Client: My target is the autoproteolytic subunit of bacterial translesion DNA polymerase V: MIDTYKILLPLYVSPIQAGFPSPADDYIELELNLNEHLIQNPSATFCVKVKGNSMEGANIHAGDILLVDRSKPATSGKVVVAVLNGEFTVKRLLLTEKGTYLVPEHPAYKPIPISEDSEFQIWGVVTYTIHKH

My starting antibody Fv is: VH: EVQLVESGGGLVQPGGSLRLSCAASGFTLSNYETNWVRQAPGKGLEWVGQINRESFNGTTHYAESVKGRFTISRDDSKNSLYLQMNSLKTEDTAVYYCARSGSEDDIGMLYWGQGTTVTVSS VL: DIVMTQTPLSLSVTPGQPASISCKSSQSLLNLLGESELNWVLQKPGQSPQRLIYEVSDRLSGVPDRFSGSGSGTDFTLKISRVEAEDVGVYYCMQTYDGHTFGQGTKLEIK

Computed backbone of the complex, before any changes:
Amino acid sequence: MIDTYKILLPLYVSPIQAGFPSPADDYIELELNLNEHLIQNPSATFCVKVKGNSMEGANIHAGDILLVDRSKPATSGKVVVAVLNGEFTVKRLLLTEKGTYLVPEHPAYKPIPISEDSEFQIWGVVTYTIHKH
Amino acid sequence: EVQLVESGGGLVQPGGSLRLSCAASGFTLSNYETNWVRQAPGKGLEWVGQINRESFNGTTHYAESVKGRFTISRDDSKNSLYLQMNSLKTEDTAVYYCARSGSEDDIGMLYWGQGTTVTVSS
Amino acid sequence: DIVMTQTPLSLSVTPGQPASISCKSSQSLLNLLGESELNWVLQKPGQSPQRLIYEVSDRLSGVPDRFSGSGSGTDFTLKISRVEAEDVGVYYCMQTYDGHTFGQGTKLEIK
């Protein structure tokens, strides 16, 4: 089974914003195909499952699924998946004129400086977090 | 010694194309962020775009004014940076500089070339 | 896009007197480490641009200590404590927080 099959989901606006109730289809803003909405570059997009807690301040929790896009430029402030010295990590990227850092979003962890001696490779930019309740 | 030398500037008509080169010596180009910056006659500096170092997959970024018309590339075997300019407009007339970051680990523009002049005129 | 606004755009200074250039960004340049991503670049007449100061206040090797940078967030200042003839040129602030954007430039002249 391939994902050429379309599933269209109605996207509703909040009735509270409307003030007065109206017929039910007044609440539908559009129909949403999640694949088309979430995946801009399918050939460059992959998923990773989160382990650990270093990104909880960015609302990324263990067991979450991240969508990662290899075609997006990794700029300062983006959440990235990278390999650092043979280990995969998910961190916020910081690029400065004094250096490059992988920044955790958790008070128990410190920014990790990337040096010329580091084996470092960006795998892609995180675009979405899928969190199951 | 770090050196950057731009070339390929000249006179071109509107709608034409031109390819600028930036030859790098004293360092491995693919290990650094590199940028193109231009300066129209009598005007200030304007960032054109950049190419990321290879650890960032060599992705490119462009100023909105040139997006879709200009392409930055790198040839590792020649240690050279290129700016392909298509659909040129008279407002693209400028001196074009290439510039490199200070180290392999940072960003910005510390080392600058001498510039090459592009004139877009009927 | 981040807009950088310099004031003044032109400055005429008696040799030996101080000079001050203001730069404002349209949004905060504070990064996750609490540092601001702001440079100062000088273009002397007939020359390529050269970086003077990075990360607000850090002078490059060879830049005289009469040049100092200050500020944080959105408001930044370059000061020259005693202007000399060699200081003439156009001064640009440049942000490196999100892409790169130059201010309009401030032309410094000796009167």
């Amino acid at each position: 089974m391939i994902d050429t099959y379309k599933i269209l989901l109605p996207l509703y606006v909040s009735p509270i914003q409307a003030g007065f109730p109206s017929p039910a289809d007044d609440y539908i803003e559009l129909e949403l195909n999640l694949n088309e909405h979430l995946i801009q570059n399918p050939s460059a997009t992959f998923c990773v499952k989160v382990k650990g807690n270093s990104m909880e301040g960015a609302n990324i929790h263990a067991g979450d699924i991240l969508l990662v896009d290899r075609s997006k430029p990794a700029t300062s402030g983006k959440v990235v998946v990278a390999v650092l010295n043979g280990e995969f990590t998910v961190k916020r990227l910081l690029l400065t004129e004094k250096g490059t850092y992988l920044v955790p979003e958790h008070p128990a962890y410190k920014p990790i400086p990337i040096s010329e001696d580091s084996e470092f490779q960006i795998w892609g930019v995180v675009t979405y977090t899928i969190h199951k309740h | 010694e770090v050196q950057l030398v731009e070339s390929g500037g000249g006179l071109v008509q509107p709608g034409g194309s031109l390819r600028l080169s930036c030859a790098a010596s004293g360092f491995t180009l693919s290990n650094y962020e590199t940028n193109w910056v231009r300066q129209a006659p009598g005007k200030g500096l304007e960032w054109v775009g950049q190419i990321n170092r290879e650890s960032f997959n060599g992705t490119t970024h462009y100023a909105e004014s040139v997006k879709g018309r200009f392409t930055i590339s790198r040839d590792d075997s020649k240690n050279s940076l290129y700016l392909q300019m298509n659909s040129l407009k008279t407002e693209d007339t400028a001196v074009y500089y290439c510039a490199r970051s200070g180290s392999e680990d940072d960003i910005g523009m510390l080392y600058w070339g001498q510039g090459t002049t592009v004139t877009v005129s009927s | 896009d981040i807009v950088m606004t310099q004031t003044p755009l032109s400055l005429s200074v008696t040799p030996g007197q101080p000079a001050s250039i203001s730069c404002k960004s349209s949004q905060s340049l504070l990064n996750l480490l609490g540092e601001s991503e702001l440079n100062w670049v000088l273009q002397k007449p007939g020359q390529s641009p050269q970086r003077l100061i990075y990360e607000v206040s850090d002078r490059l090797s060879g830049v005289p200590d009469r040049f100092s940078g200050s500020g944080s967030g959105t408001d930044f200042t370059l000061k020259i404590s005693r202007v000399e003839a060699e200081d003439v040129g156009v001064y640009y602030c440049m942000q490196t927080y999100d892409g790169h954007t130059f201010g309009q430039g401030t032309k410094l002249e000796i009167k």

How does it sit?

Consultant: The structures and outcomes I describe all come from computational prediction, not from experiments. Numbering is sequential along each chain.

In CDR-H2, heavy F56 rests against target A74, L93, L95, F120 and I122, a hydrophobic patch. Heavy S55, D105 and I107 pair their backbones with target I122, T100 and T96, respectively. Light L32 and L33 cover strand residues including target L94, Y101 and V103. Light R51 forms a salt bridge with target E97, as do light E55 and D58 with target K98.

Client: What does trial 1, heavy F56->L with heavy G108->P, do?

Consultant: It is predicted to be strongly deleterious, leaving no reliable pose. Leucine may underfill the hydrophobic patch, while proline may distort CDR-H3 where glycine grazes target E97.

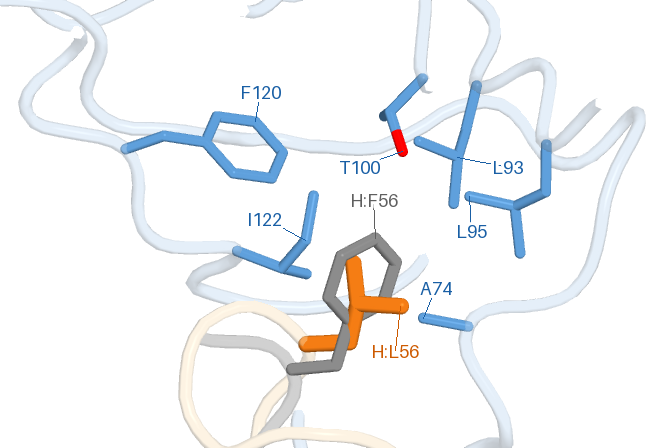
Heavy F56->L near target L93, L95, F120 and I122, with the old side chain gray, the new one orange and target residues blue. Only one of the repeated predictions is pictured each time, with dashes for its possible hydrogen bonds; some don't hold up in repeat predictions, and the text doesn't count them.

Client: And trial 2, heavy R53->T with heavy N57->F?

Consultant: Expect it to hurt badly. Heavy R53 hydrogen-bonds to target T100, and heavy N57 to target Q121 and I122. The mutant's placement is uncertain, but threonine may fall short, and phenylalanine's ring cannot replace those bonds.

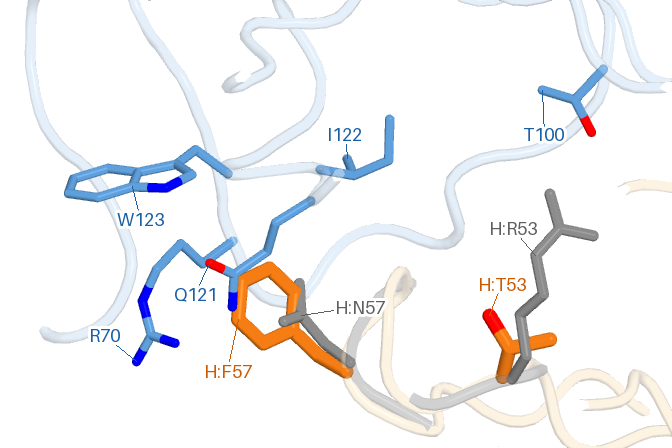
Heavy R53->T and N57->F beside target T100, Q121 and I122.

Client: Trial 3 pairs heavy I107->H with light D58->Y.

Consultant: The prediction is strongly deleterious, with no dependable model of the complex. Polar histidine may not replace isoleucine's packing against target L95, T96 and E97, and tyrosine removes a charge paired with target K98.

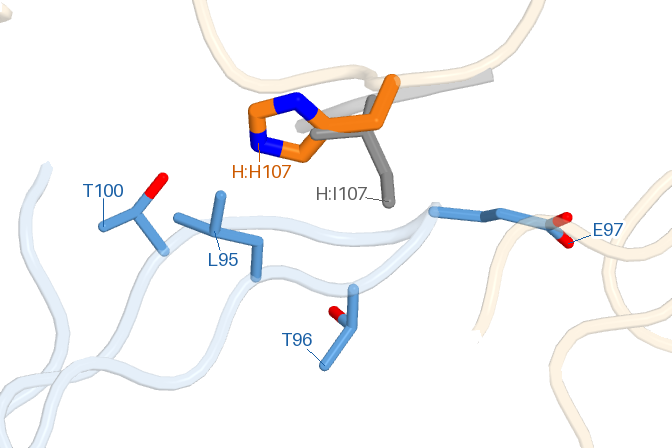
Heavy I107->H beside target L95, T96 and E97.

Client: What about trial 4, heavy T59->R and light T96->Q?

Consultant: They are expected to hurt greatly. Heavy T59 lies against target P73, and light T96 against target E97. Longer side chains may crowd these spots, though no trustworthy pose emerges to check.

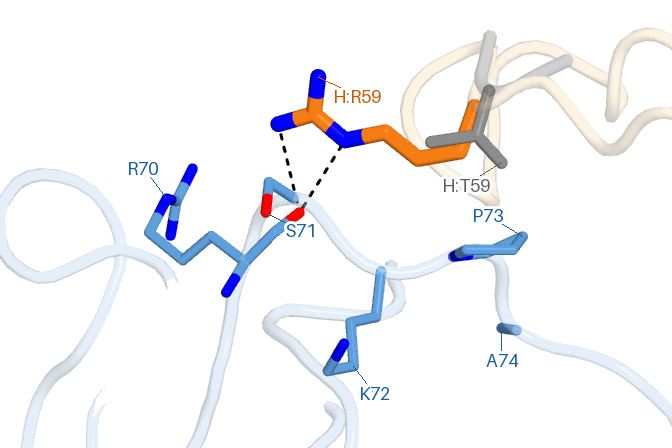
Heavy T59->R by the target loop from R70 to A74.

Client: Trial 5 has heavy F56->W and light E37->D.

Consultant: That is predicted to be deleterious. Tryptophan trades target A74 and L93 for T100, and hydrogen bonds from heavy R53 and E54 disappear, suggesting the larger ring displaces CDR-H2. The shorter light D37 loses target T96 yet stays near the like charge of target E97.

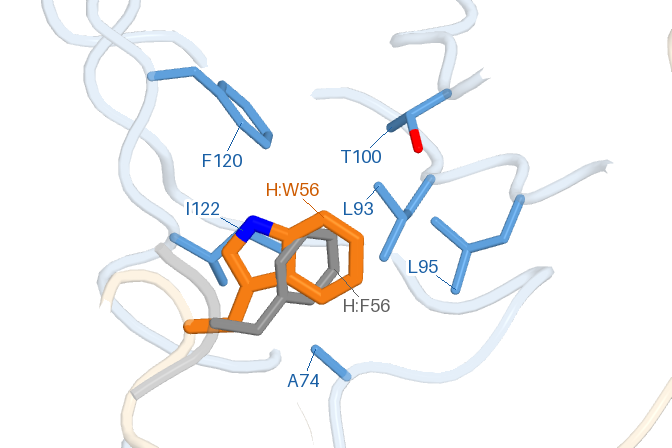
Heavy F56->W among target A74, L93, L95 and T100.

Client: How does trial 6 fare, with heavy G108->R and light Y54->K?

Consultant: It is expected to hurt severely, and the antibody cannot be placed with confidence. Positive charge might seem to suit target E97, but arginine may not fit glycine's space. Lysine also replaces a framework ring lying against target E97 and K98, and could repel the latter.

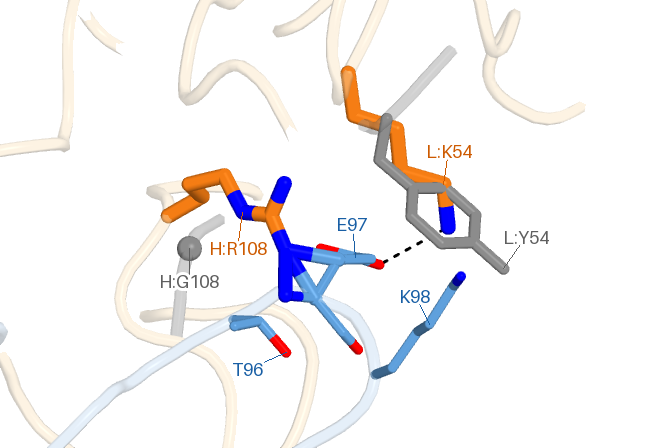
Heavy G108->R and light Y54->K around target E97 and K98.

Client: And heavy I107->L with light T96->V, in trial 7?

Consultant: Strongly deleterious, by prediction. Leucine changes the branching against target L95 to E97, and valine removes a hydroxyl near target E97. Without a credible pose, the cause stays unclear.

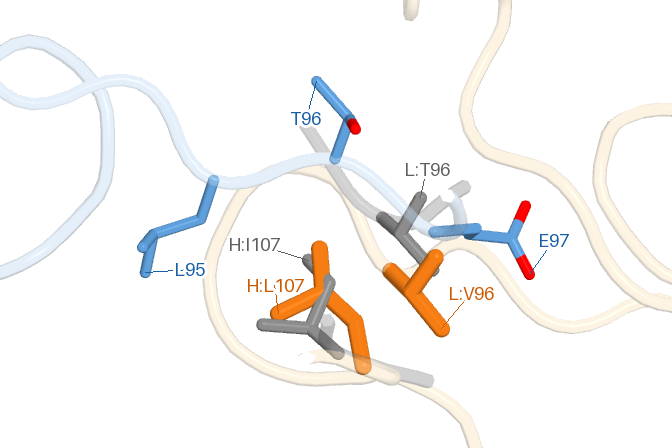
Heavy I107->L and light T96->V near target L95, T96 and E97.

Client: Trial 8 combines heavy E104->P and heavy D105->T.

Consultant: This is predicted to be beneficial, and both mutations enter the running best. Heavy E104 sits near the similarly negative target E116, whereas proline packs against it. Threonine keeps the backbone bonds to target T100 and swaps a hydrogen bond to target E116 for packing. Reduced repulsion plausibly helps, though neither mutation is isolated.

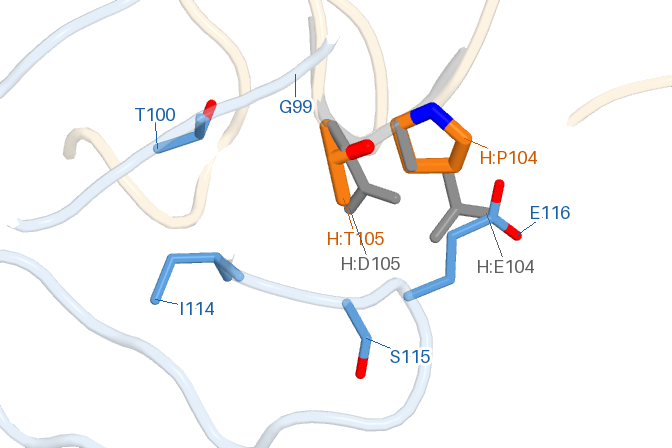
Heavy E104->P and D105->T beside target T100, S115 and E116.

Client: What happens in trial 9, heavy F56->W with heavy I107->W?

Consultant: A large deleterious effect is predicted, with no convincing pose. Both original residues touch target L95, so two tryptophans may overcrowd that area.

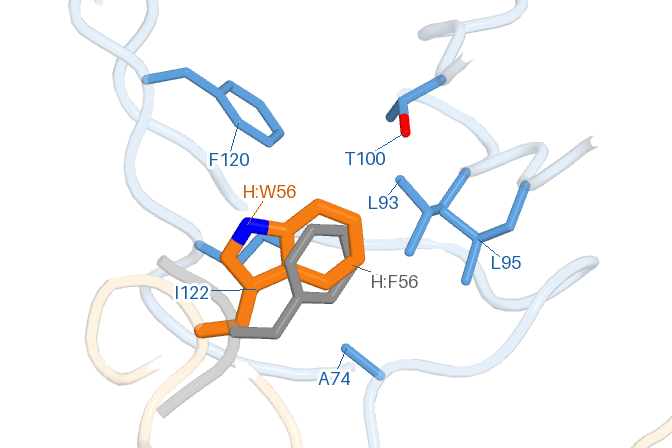
Heavy F56->W against target L95, F120 and I122.

Client: Trial 10 makes heavy P104->Y and light E37->K.

Consultant: The pair is expected to hurt greatly. Tyrosine adds contact with target S115 and lysine gains a salt bridge to target E97, but the pose shifts and heavy R53 and T105 lose their bonds to target T100. Those losses probably outweigh the gains.

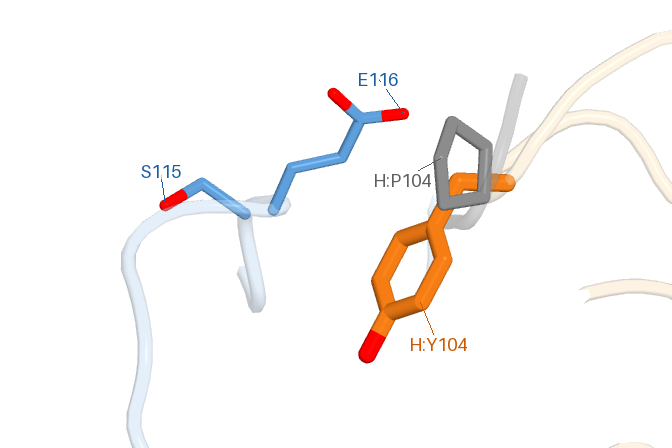
Heavy P104->Y beside target S115 and E116.

Client: What of trial 11, heavy N52->Q and light Y97->A?

Consultant: They are expected to help, and both join the running best. Asparagine only brushes target A74, while glutamine, one carbon longer, hydrogen-bonds to its backbone. Light Y97 has no stable contact and alanine just reaches target S76, so shedding bulk could also contribute.

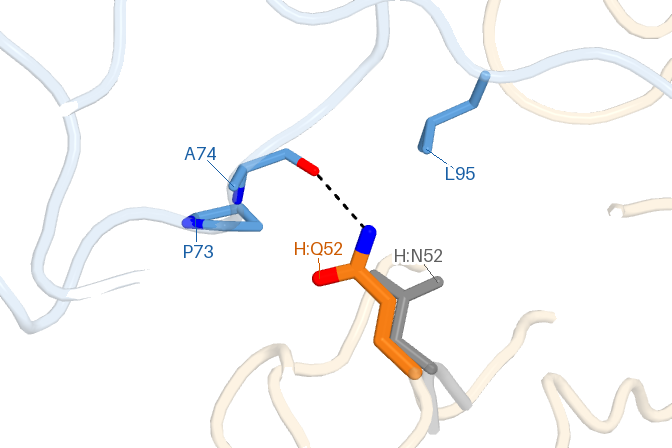
Heavy N52->Q near target P73, A74 and L95.

Client: Trial 12 is heavy T105->L with light E37->L.

Consultant: It is predicted to be deleterious. Heavy L105 adds packing against target T100 and I114, and light L37 removes a like charge near target E97. However, CDR-H2 loses contacts with target A74, F120 and Q121, perhaps because the antibody sits differently.

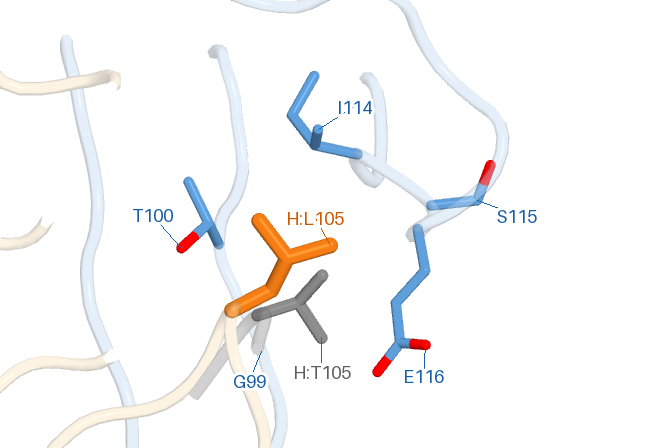
Heavy T105->L among target T100, I114, S115 and E116.

Client: And trial 13, heavy T105->N with light L33->W?

Consultant: This is expected to hurt. Asparagine keeps the backbone bonds to target T100 but exchanges target S115 and E116 for I114. Tryptophan touches target L94, Y101 and P111, just as leucine does. The contacts offer no clear explanation.

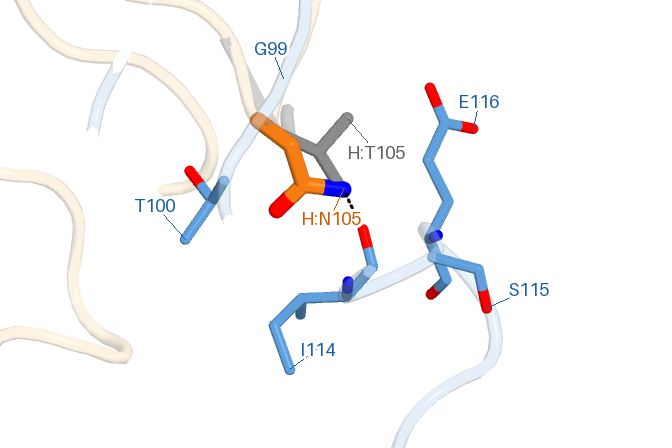
Heavy T105->N near target T100 and I114.

Client: Trial 14 brings heavy F56->W and heavy D106->Y.

Consultant: The predicted effect is strongly deleterious. Tyrosine adds contact with target G99, but tryptophan again loses target A74 and L93, and the same neighboring hydrogen bonds vanish as in trial 5. That repetition implicates tryptophan without clearing tyrosine.

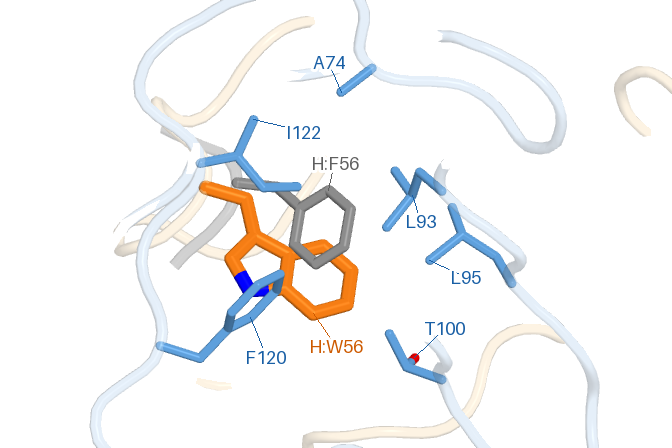
Heavy F56->W beside target A74, L93 and F120.

Client: How about trial 15, heavy N57->M and heavy I107->V?

Consultant: Expect them to hurt. Valine retains isoleucine's contacts. Methionine lies against target R70 and I122 but gives up asparagine's hydrogen bonds, a plausible cause, and heavy F56 slips off target A74.

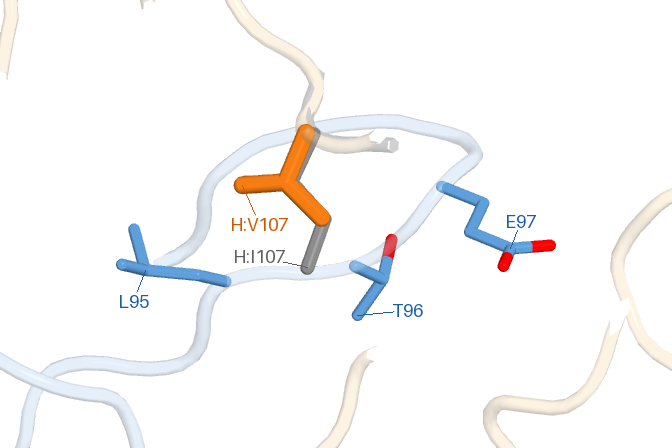
Heavy I107->V against target L95, T96 and E97.

Client: Trial 16 pairs heavy D106->S with light H100->Y.

Consultant: The prediction is beneficial, so the running best takes both. Serine stays against target E97 while leaving target K98, and removing an acid beside that glutamate may ease repulsion. Heavy H61 gains contact with target P73, though heavy T105 and light T96 each lose some packing. Neither residue at light 100 steadily touches the target, so its role is unclear.

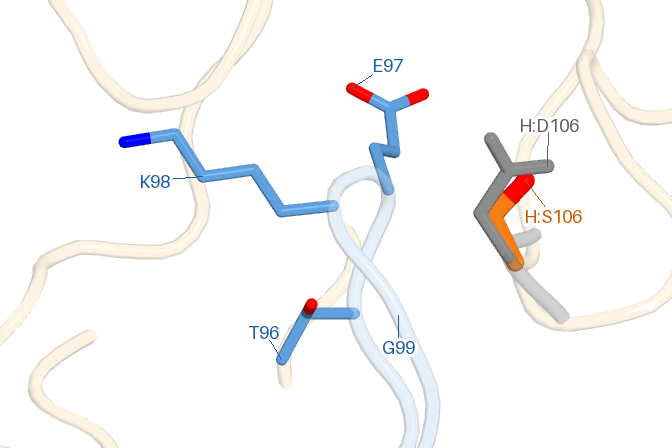
Heavy D106->S beside target E97 and K98.

Client: And trial 17, light L32->Y with light T96->V?

Consultant: It is predicted to be neutral, leaving the running best unchanged. Tyrosine keeps target V103 but loses target R92, while valine packs more closely against target E97. Valine's tolerance here casts suspicion on heavy I107->L in trial 7, although the backgrounds differ.

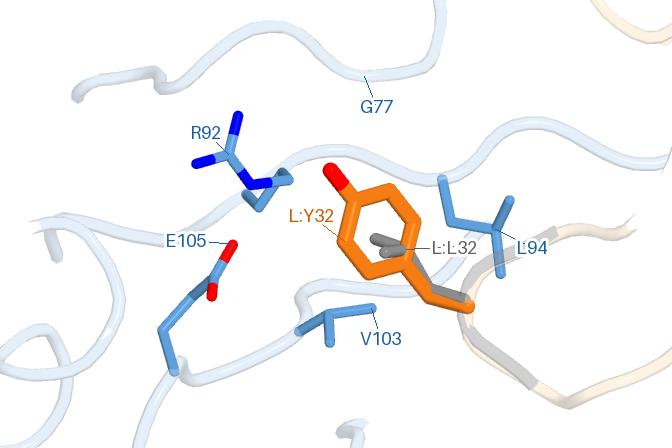
Light L32->Y near target R92 and V103.

Client: Which design is best overall?

Consultant: The one from trial 16, predicted to be far better than the start, with a confidently modelled interface. It carries heavy N52->Q, E104->P, D105->T and D106->S, plus light Y97->A and H100->Y.

Its sequence is: VH: EVQLVESGGGLVQPGGSLRLSCAASGFTLSNYETNWVRQAPGKGLEWVGQIQRESFNGTTHYAESVKGRFTISRDDSKNSLYLQMNSLKTEDTAVYYCARSGSPTSIGMLYWGQGTTVTVSS VL: DIVMTQTPLSLSVTPGQPASISCKSSQSLLNLLGESELNWVLQKPGQSPQRLIYEVSDRLSGVPDRFSGSGSGTDFTLKISRVEAEDVGVYYCMQTADGYTFGQGTKLEIK

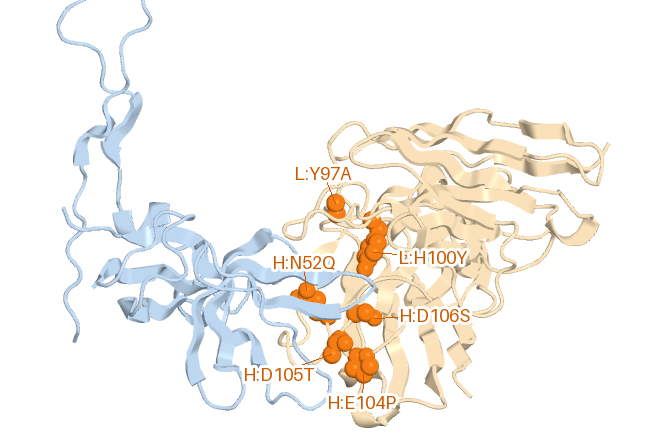
The final complex, with the target pale blue, the binder pale orange and side chains that differ from the start as orange spheres.

Client: What does this target want from a binder?

Consultant: Mutations come in pairs here, so individual preferences are inferences. The predictions favor closely fitted hydrophobic residues around target L95: phenylalanine at heavy 56 and isoleucine at heavy 107. Nearby, they favor hydrogen-bonding side chains at heavy Q52, R53 and N57, and a compact residue at heavy 59.

At heavy 104 to 106, facing target E97 and E116, small uncharged residues fare better than acids, with the backbone bonds to target T100 intact. The favored designs also keep light R51, Y54, E55 and D58 around target E97 and K98.

The predictions argue against extra bulk at heavy 56 or 107, proline or arginine at heavy 108, and new contacts that come at the expense of existing hydrogen bonds to target T100, Q121 and I122.